# Designing a minibinder against a DUF427 domain-containing protein

The target is a DUF427 domain-containing protein.

Target sequence: MPTATAKIGSTVVATTSTWETVEGNIYFPPSSVDRTVLSDSNTSTHCPWKGDASYYNITVPGGNTVKDAAWYYPHAFEKAKHIQDYVAFYKSKVDVSVA

Starting binder: SLLRIMEEMLAAFERGELTGAKLRSLGRKAIRFIESGGAEDKPRNTVDIASFFYYMADPFINKDGTLNRAKFRKEALPLLREVVRQLRALQ

A model of the two together, with the target as the first chain:
């Protein structure tokens, strides 16, 4: 079974065998994400078909805070309900892979 | 490029040539470009507006395959002009 993994350095911040893919981004179930390294960001963006995105900063042990490294849609619109609360990561900031 | 796809859509609408089929075709080209990683260097809100034209195309297409021009002008055209403006500014 393939596994999706999000990492910063050697620290795994999310892992799952079940995910969604939208626009080439892997969306991790909320339960698959290590909440101990996440903090809320004040950043918000609007998607006209997905809804308002909220953001997390990520701080791994011994590392600097990576601002706005992940996003999610807490109140997704109809066509995006299947990813509501799922967490996606910027591939420029977080190593996202499937193996 | 994503800019050229969105510009083609805008020009077709302005010339009265944007059909339901053409809207769907250009929306598919946009989403394929995004999914291939071609838009990784673009702001999220820019990509989100572009992808709207794929995911939300159906409400703008009449049963006969023509574009509902009044609905498109009211609800989609401002987004189309905005995404073209944003993409031009990134060049």
């Amino acid at each position: 079974m393939p596994t999706a993994t999000a990492k910063i350095g050697s620290t795994v911040v999310a892992t799952t065998s079940t995910w969604e893919t939208v626009e080439g981004n892997i969306y991790f179930p909320p339960s698959s994400v290590d909440r101990t390294v996440l903090s809320d960001s004040n950043t918000s963006t609007h998607c006209p078909w997905k809804g308002d995105a909220s953001y997390y900063n990520i701080t791994v042990p011994g590392g600097n805070t990576v601002k706005d490294a992940a996003w999610y849609y807490p109140h997704a619109f109809e066509k995006a309900k299947h990813i509501q609360d799922y967490v996606a990561f910027y591939k420029s900031k977080v190593d996202v892979s499937v193996a | 490029s994503l800019l050229r796809i969105m510009e083609e859509m805008l020009a077709a609408f302005e010339r009265g040539e944007l059909t339901g089929a053409k809207l769907r075709s250009l929306g598919r080209k946009a989403i394929r470009f995004i999914e291939s990683g071609g838009a990784e260097d673009k702001p999220r809100n820019t990509v989100d507006i572009a992808s709207f034209f794929y995911y939300m195309a159906d409400p703008f297409i009449n049963k006969d395959g023509t574009l509902n021009r009044a609905k498109f002008r009211k609800e989609a055209l401002p987004l189309l002009r905005e995404v073209v403006r944003q993409l031009r500014a990134l060049q």

All structures and binding effects here are computed rather than measured, so they may be mistaken.

## Mutant 1: Ser51→Leu, Phe52→Leu, Tyr55→Met

Are Ser51→Leu, Phe52→Leu and Tyr55→Met, in the binder's third helix, tolerated without loss of predicted affinity?

Result: No, predicted affinity falls sharply. All three original residues meet target Trp49, with Ser51 hydrogen bonding to both it and target Glu23. The mutant cannot be placed reliably, perhaps because it gives up a hydroxyl and two rings together.

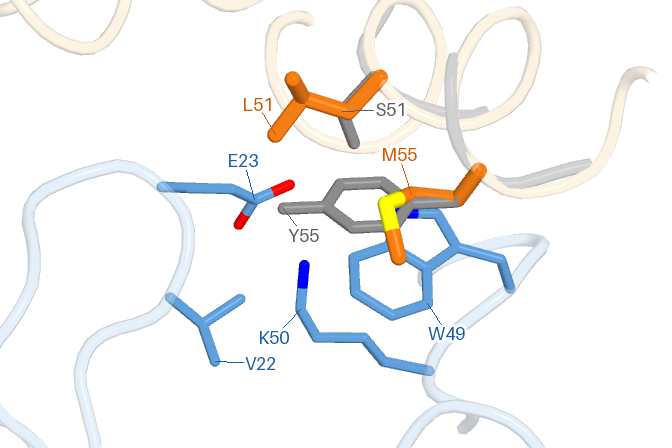
Tyr55→Met and Ser51→Leu are overlaid on the earlier pose, with old side chains gray, new ones orange, and target residues, including Glu23 and Trp49, blue. These views use one predicted model apiece and draw its polar contacts as dashes; the description keeps to bonds found in a majority of the models.

## Mutant 2: Arg44→Phe, Asp48→Tyr, Tyr55→Arg

Would you expect Arg44→Phe, Asp48→Tyr and Tyr55→Arg to hold the target more firmly than the running best does?

Result: No, far less firmly in the prediction. Binder Arg44 originally lies against target Trp71 and Tyr90, while binder Asp48 forms a salt bridge with target Lys50. Tyrosine cannot supply that charge, and no dependable complex emerges.

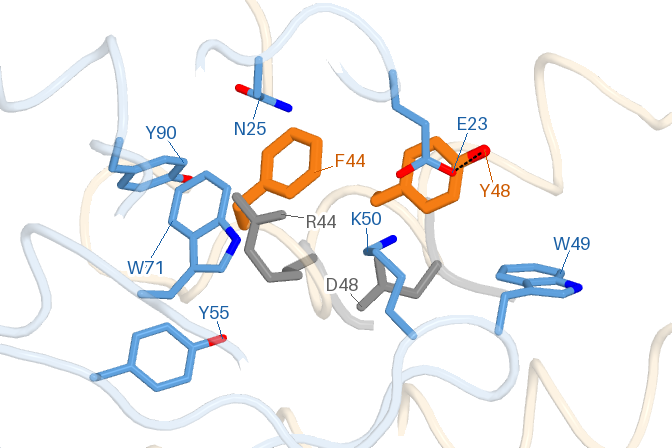
Arg44→Phe and Asp48→Tyr appear with target Lys50, Trp71 and Tyr90.

## Mutant 3: Arg44→Ile, Ile49→Val, Tyr55→Thr

Do Arg44→Ile, Ile49→Val and Tyr55→Thr leave predicted binding unchanged?

Result: No, predicted binding drops steeply. Binder Ile44 still meets target Trp71 and Tyr90, and Thr55 still meets target Trp49, but the shorter Val49 only grazes target Pro48. New contacts elsewhere apparently cannot compensate for the smaller side chains.

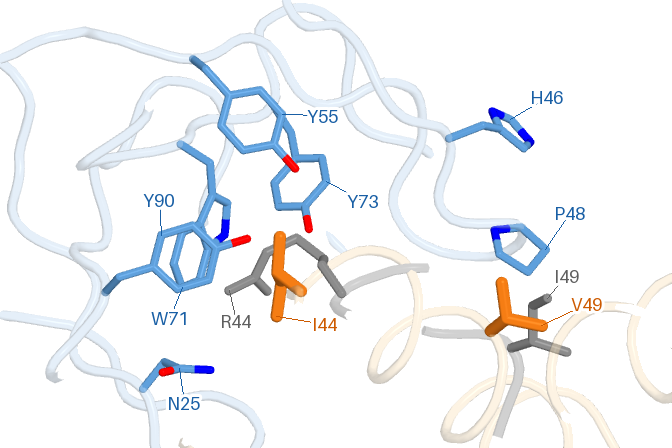
Arg44→Ile and Ile49→Val appear with target Pro48, Trp71 and Tyr90.

## Mutant 4: Glu40→Asp, Tyr55→Phe, Pro59→Asp

Can the binder take Glu40→Asp, Tyr55→Phe and Pro59→Asp without losing predicted affinity?

Result: Yes, and predicted affinity even improves, making this the running best. Binder Phe55 sheds a hydroxyl, keeps its ring against target Trp49 and adds contact with target Glu23. Binder loop position 40 still only brushes target Lys91, and position 59 makes no lasting contact. Phe55 is a plausible contributor, though it is not tested alone.

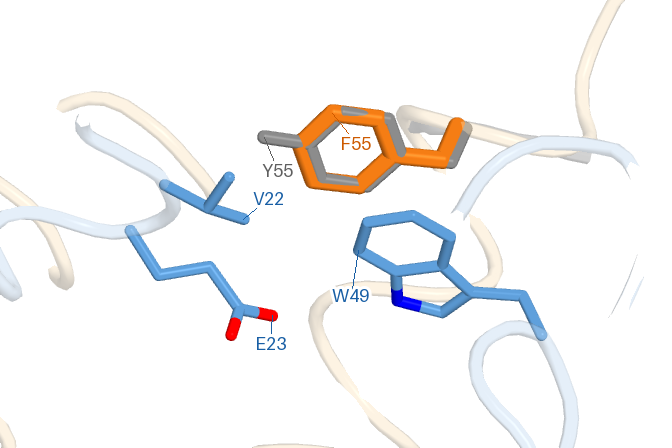
Tyr55→Phe appears with target Val22, Glu23 and Trp49.

## Mutant 5: Asp48→Met, Ser51→Leu, Met56→Phe

Do you think Asp48→Met, Ser51→Leu and Met56→Phe give a firmer modelled grip than the running best?

Result: No, the modelled grip is far weaker, with no trustworthy placement. The binder loses the charge that pairs with target Lys50 and the hydroxyl that bonds to target Glu23 and Trp49. A rigid ring also replaces its flexible Met56, which rests against target Trp49 and Lys79.

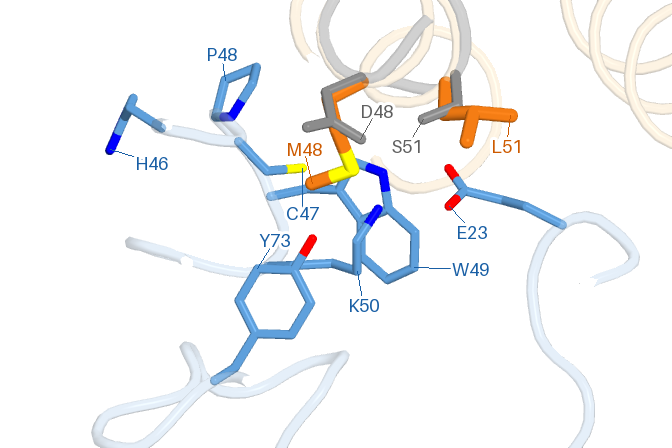
Asp48→Met and Ser51→Leu are overlaid on the earlier pose beside target Glu23, Trp49 and Lys50.

## Mutant 6: Asp48→Phe, Phe55→Ile, Met56→Asp

Does computed binding stay the same with Asp48→Phe, Phe55→Ile and Met56→Asp?

Result: No, computed binding falls greatly, and the complex is uncertain. Likely costs include removing the salt bridge to target Lys50 and putting a charge where methionine covers target Trp49.

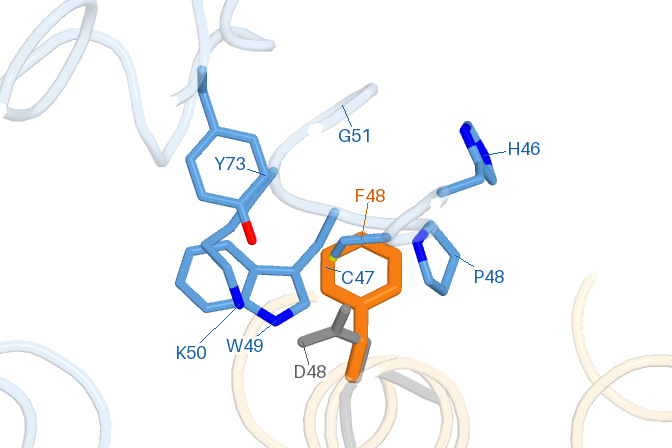
Asp48→Phe is overlaid on the earlier pose beside target Cys47 and Lys50.

## Mutant 7: Asn45→Glu, Phe52→Tyr, Phe55→Tyr

Are Asn45→Glu, Phe52→Tyr and Phe55→Tyr tolerated at no cost in predicted affinity?

Result: Yes, predicted affinity is about the same, and the running best stays. Both binder tyrosines lie against target Trp49, Tyr52 retains target Pro48, and binder Glu45 reaches target Thr45. Keeping the rings seems to preserve the fit, although position 55 loses its contact with target Glu23.

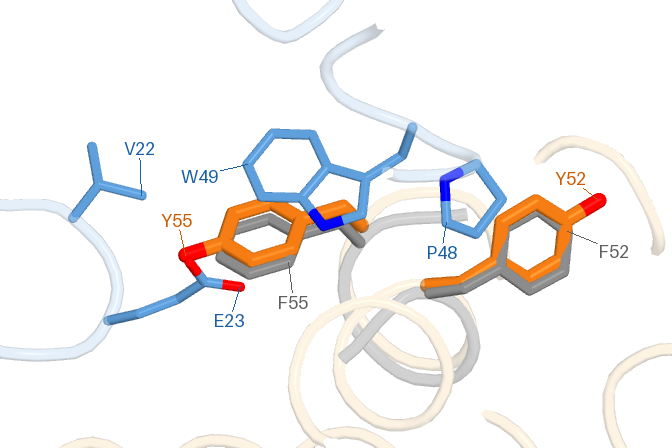
Phe55→Tyr and Phe52→Tyr appear with target Glu23, Pro48 and Trp49.

## Mutant 8: Asp40→Asn, Ser51→Asp, Leu79→Gly

Would you predict a firmer hold from Asp40→Asn, Ser51→Asp and Leu79→Gly?

Result: No, the predicted hold is much weaker, with no convincing arrangement. Binder Asp51 may repel target Glu23, which serine hydrogen bonds to. Glycine also removes the fourth helix's side chain against target Pro48 and may loosen that helix.

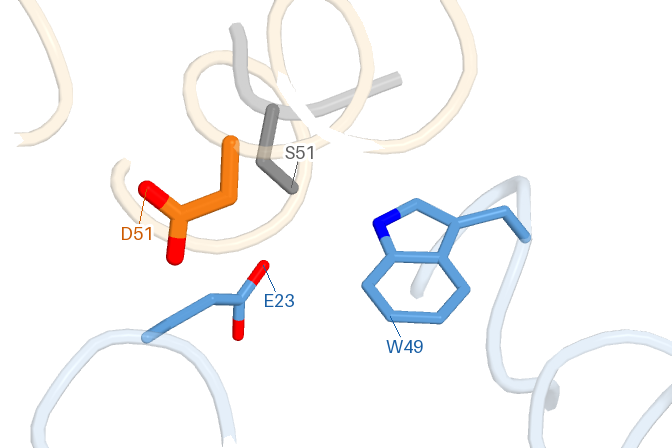
Ser51→Asp appears with target Glu23 and Trp49.

## Mutant 9: Glu35→Ile, Asp48→Ala, Phe52→Leu

Is modelled binding unaffected by Glu35→Ile, Asp48→Ala and Phe52→Leu?

Result: No, modelled binding declines sharply, and the binder's placement is unresolved. Its Glu35 and Asp48 sit near target Glu23, so removing them might ease repulsion. Any relief is apparently outweighed, perhaps by losing the bridge to target Lys50 and a ring against target Trp49.

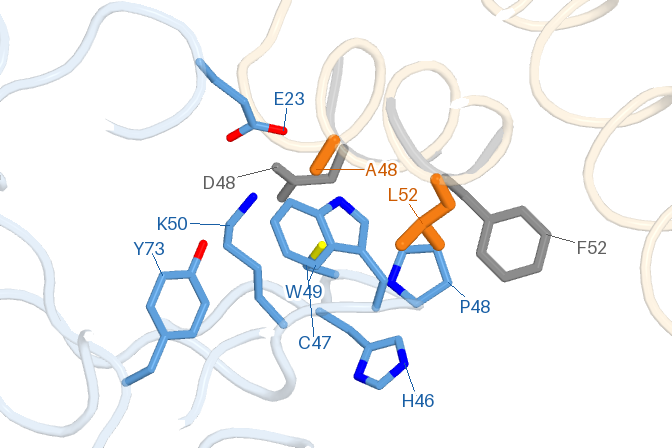
Asp48→Ala and Phe52→Leu are overlaid on the earlier pose beside target Pro48, Trp49 and Lys50.

## Mutant 10: Ile31→Leu, Arg44→Val, Phe52→His

Does predicted affinity hold up under Ile31→Leu, Arg44→Val and Phe52→His?

Result: No, much predicted affinity is lost. The binder's more polar His52 keeps target Pro48 but loses Trp49, a possible cause. Binder Val44 still meets target Trp71 and Tyr90, position 31 remains peripheral, and new polar contacts elsewhere do not rescue the design.

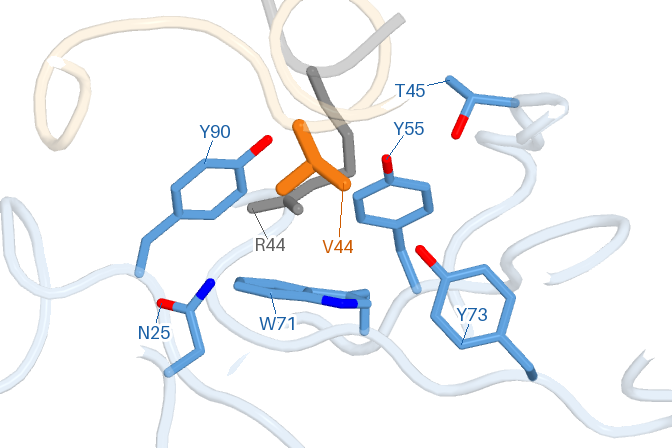
Arg44→Val appears with target Trp71, Tyr73 and Tyr90.

## Mutant 11: Arg44→Gly, Phe55→Ile, Met56→Glu

What is your guess: do Arg44→Gly, Phe55→Ile and Met56→Glu tighten computed binding?

Result: No, computed binding is far looser, and no reliable complex forms. Glycine offers no side chain to target Trp71 and Tyr90, while the other changes probably spoil the nonpolar cover over target Trp49.

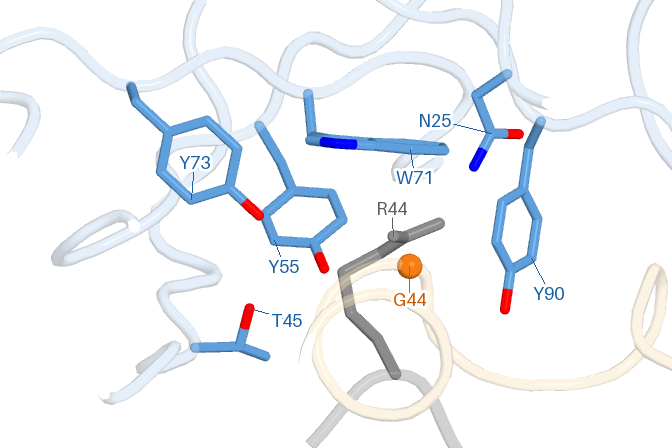
Arg44→Gly appears with target Trp71, Tyr73 and Tyr90.

## Mutant 12: Glu35→Asp, Phe52→Tyr, Leu79→Val

Do Glu35→Asp, Phe52→Tyr and Leu79→Val leave predicted binding where it is?

Result: No, predicted binding goes down a long way. Binder Asp35 and Val79 scarcely reach target Glu23 and Pro48, respectively. Binder Arg44 trades its hydrogen bond to target Tyr90 for a salt bridge with target Glu23. Since Tyr52 keeps its contacts and is tolerated in mutant 7, the shortened side chains are likelier causes.

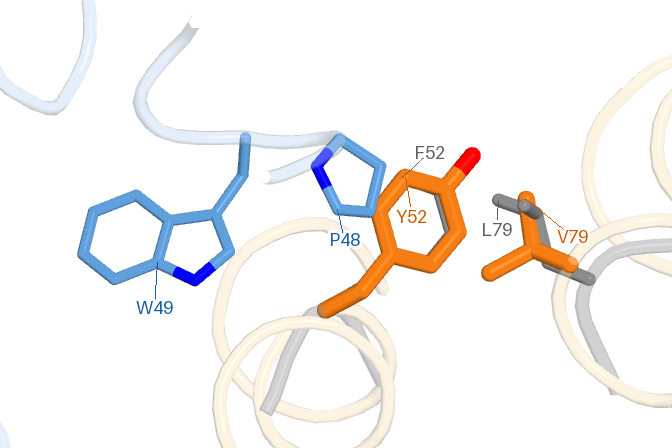
Phe52→Tyr and Leu79→Val appear with target Pro48 and Trp49.

## Mutant 13: Asp40→Leu, Asn45→Asp, Phe52→Ile

Are Asp40→Leu, Asn45→Asp and Phe52→Ile accepted without loss of modelled affinity?

Result: No, modelled affinity drops heavily, leaving the binding geometry unclear. Binder positions 40 and 45 have only faint contacts to lose, so suspicion falls on replacing the flat ring against target Pro48 and Trp49 with branched isoleucine.

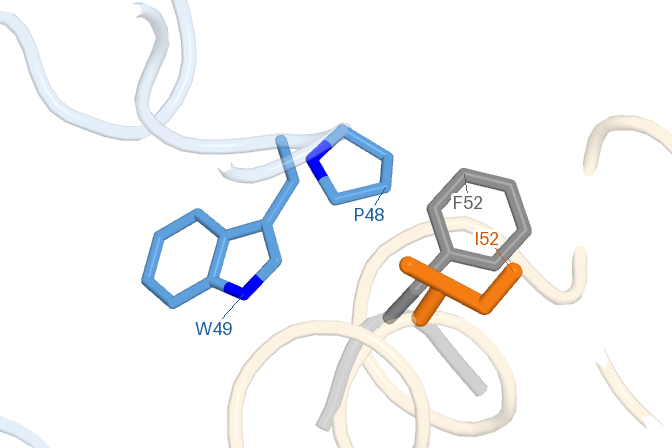
Phe52→Ile appears with target Pro48 and Trp49.

## Mutant 14: Gly38→Lys, Asp41→Gly, Asn45→Thr

Would you expect Gly38→Lys, Asp41→Gly and Asn45→Thr to leave the target more firmly bound?

Result: Yes, more firmly in the prediction, and this becomes the running best. Binder Asn45 only skims target His46, whereas the threonine settles against target Thr45. Binder positions 38 and 41 make no steady contact but may reshape their loop, where Asp40 now forms a salt bridge with target Lys91. Binder Arg44 gains a hydrogen bond to target Tyr55, though it also nears the like-charged target Lys50.

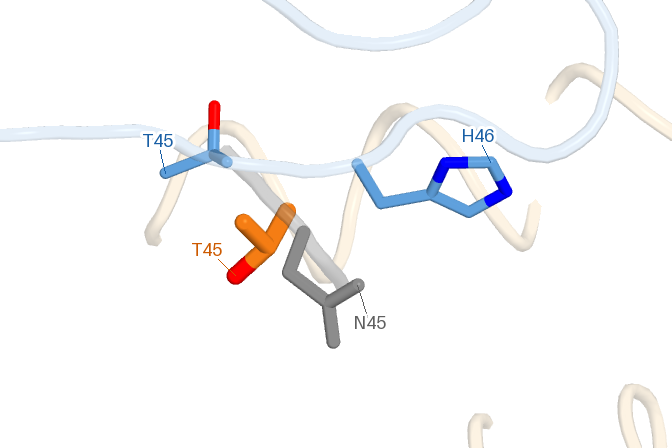
Asn45→Thr appears with target Thr45 and His46.

## Mutant 15: Lys29→Glu, Asp40→Glu, Val47→Ile

Is computed binding unchanged by Lys29→Glu, Asp40→Glu and Val47→Ile?

Result: Yes, computed binding is roughly level, so the running best stays. Binder Glu40 preserves the bridge to target Lys91, Glu29 makes no steady contact, and Ile47 just brushes target Glu23. Binder Ile31 gains contact with that glutamate, perhaps offsetting contacts that Arg44 loses with target Tyr55, Tyr73 and Tyr90.

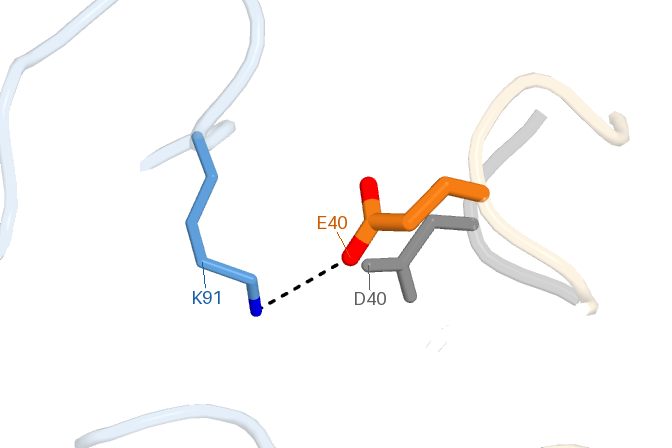
Asp40→Glu appears with target Lys91.

## Mutant 16: Glu35→Asp, Ser51→Ala, Phe55→Val

Are Glu35→Asp, Ser51→Ala and Phe55→Val tolerated with predicted affinity intact?

Result: No, predicted affinity is lost. Binder Ala51 still touches target Glu23 but cannot make serine's hydrogen bonds, a plausible cost. Binder Asp35 hardly reaches that glutamate, and Val55 loses it while staying against target Trp49 and Lys79.

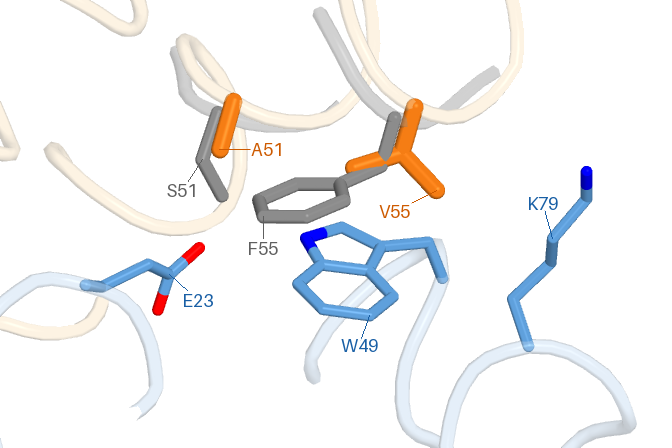
Phe55→Val and Ser51→Ala appear with target Glu23, Trp49 and Lys79.

## What this target wants from a binder

The overall best is mutant 14, predicted to bind far better than the start, with a confidently modelled interface. It carries Gly38→Lys, Glu40→Asp, Asp41→Gly, Asn45→Thr, Tyr55→Phe and Pro59→Asp.

Final binder: SLLRIMEEMLAAFERGELTGAKLRSLGRKAIRFIESGKADGKPRTTVDIASFFYFMADDFINKDGTLNRAKFRKEALPLLREVVRQLRALQ

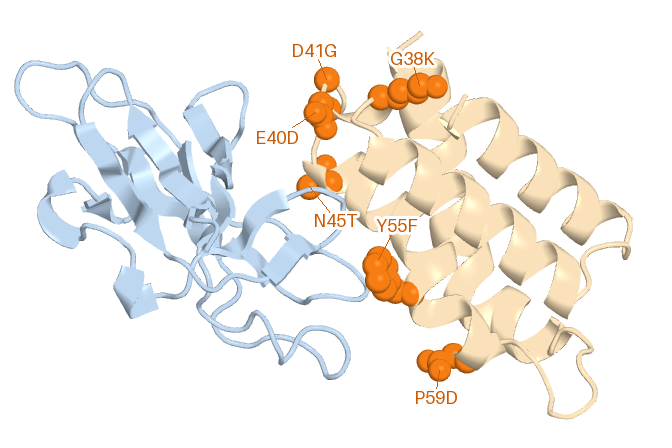
The final complex shows the target in pale blue and the binder in pale orange, with changed side chains as orange spheres.

Because the changes come in groups, each position's preference is an inference. The binder's third helix carries most of the interface. There the predictions favor phenylalanine, or possibly tyrosine, at 52 and 55, plus Met56, around target Trp49. They also favor a small hydrogen-bonding Ser51, an acidic Asp48 facing target Lys50, and a long Arg44 against target Trp71 and Tyr90.

Around this core, they favor binder Leu79 on target Pro48, binder Ile34 and Glu35 against target Glu23, binder Thr45 on target Thr45, and an acid at binder position 40 for target Lys91. They argue against stripping the binder's rings at 52 and 55, removing its charges at 44 and 48, putting bulk or charge at 51, placing an acid at 56, or shortening 35 and 79.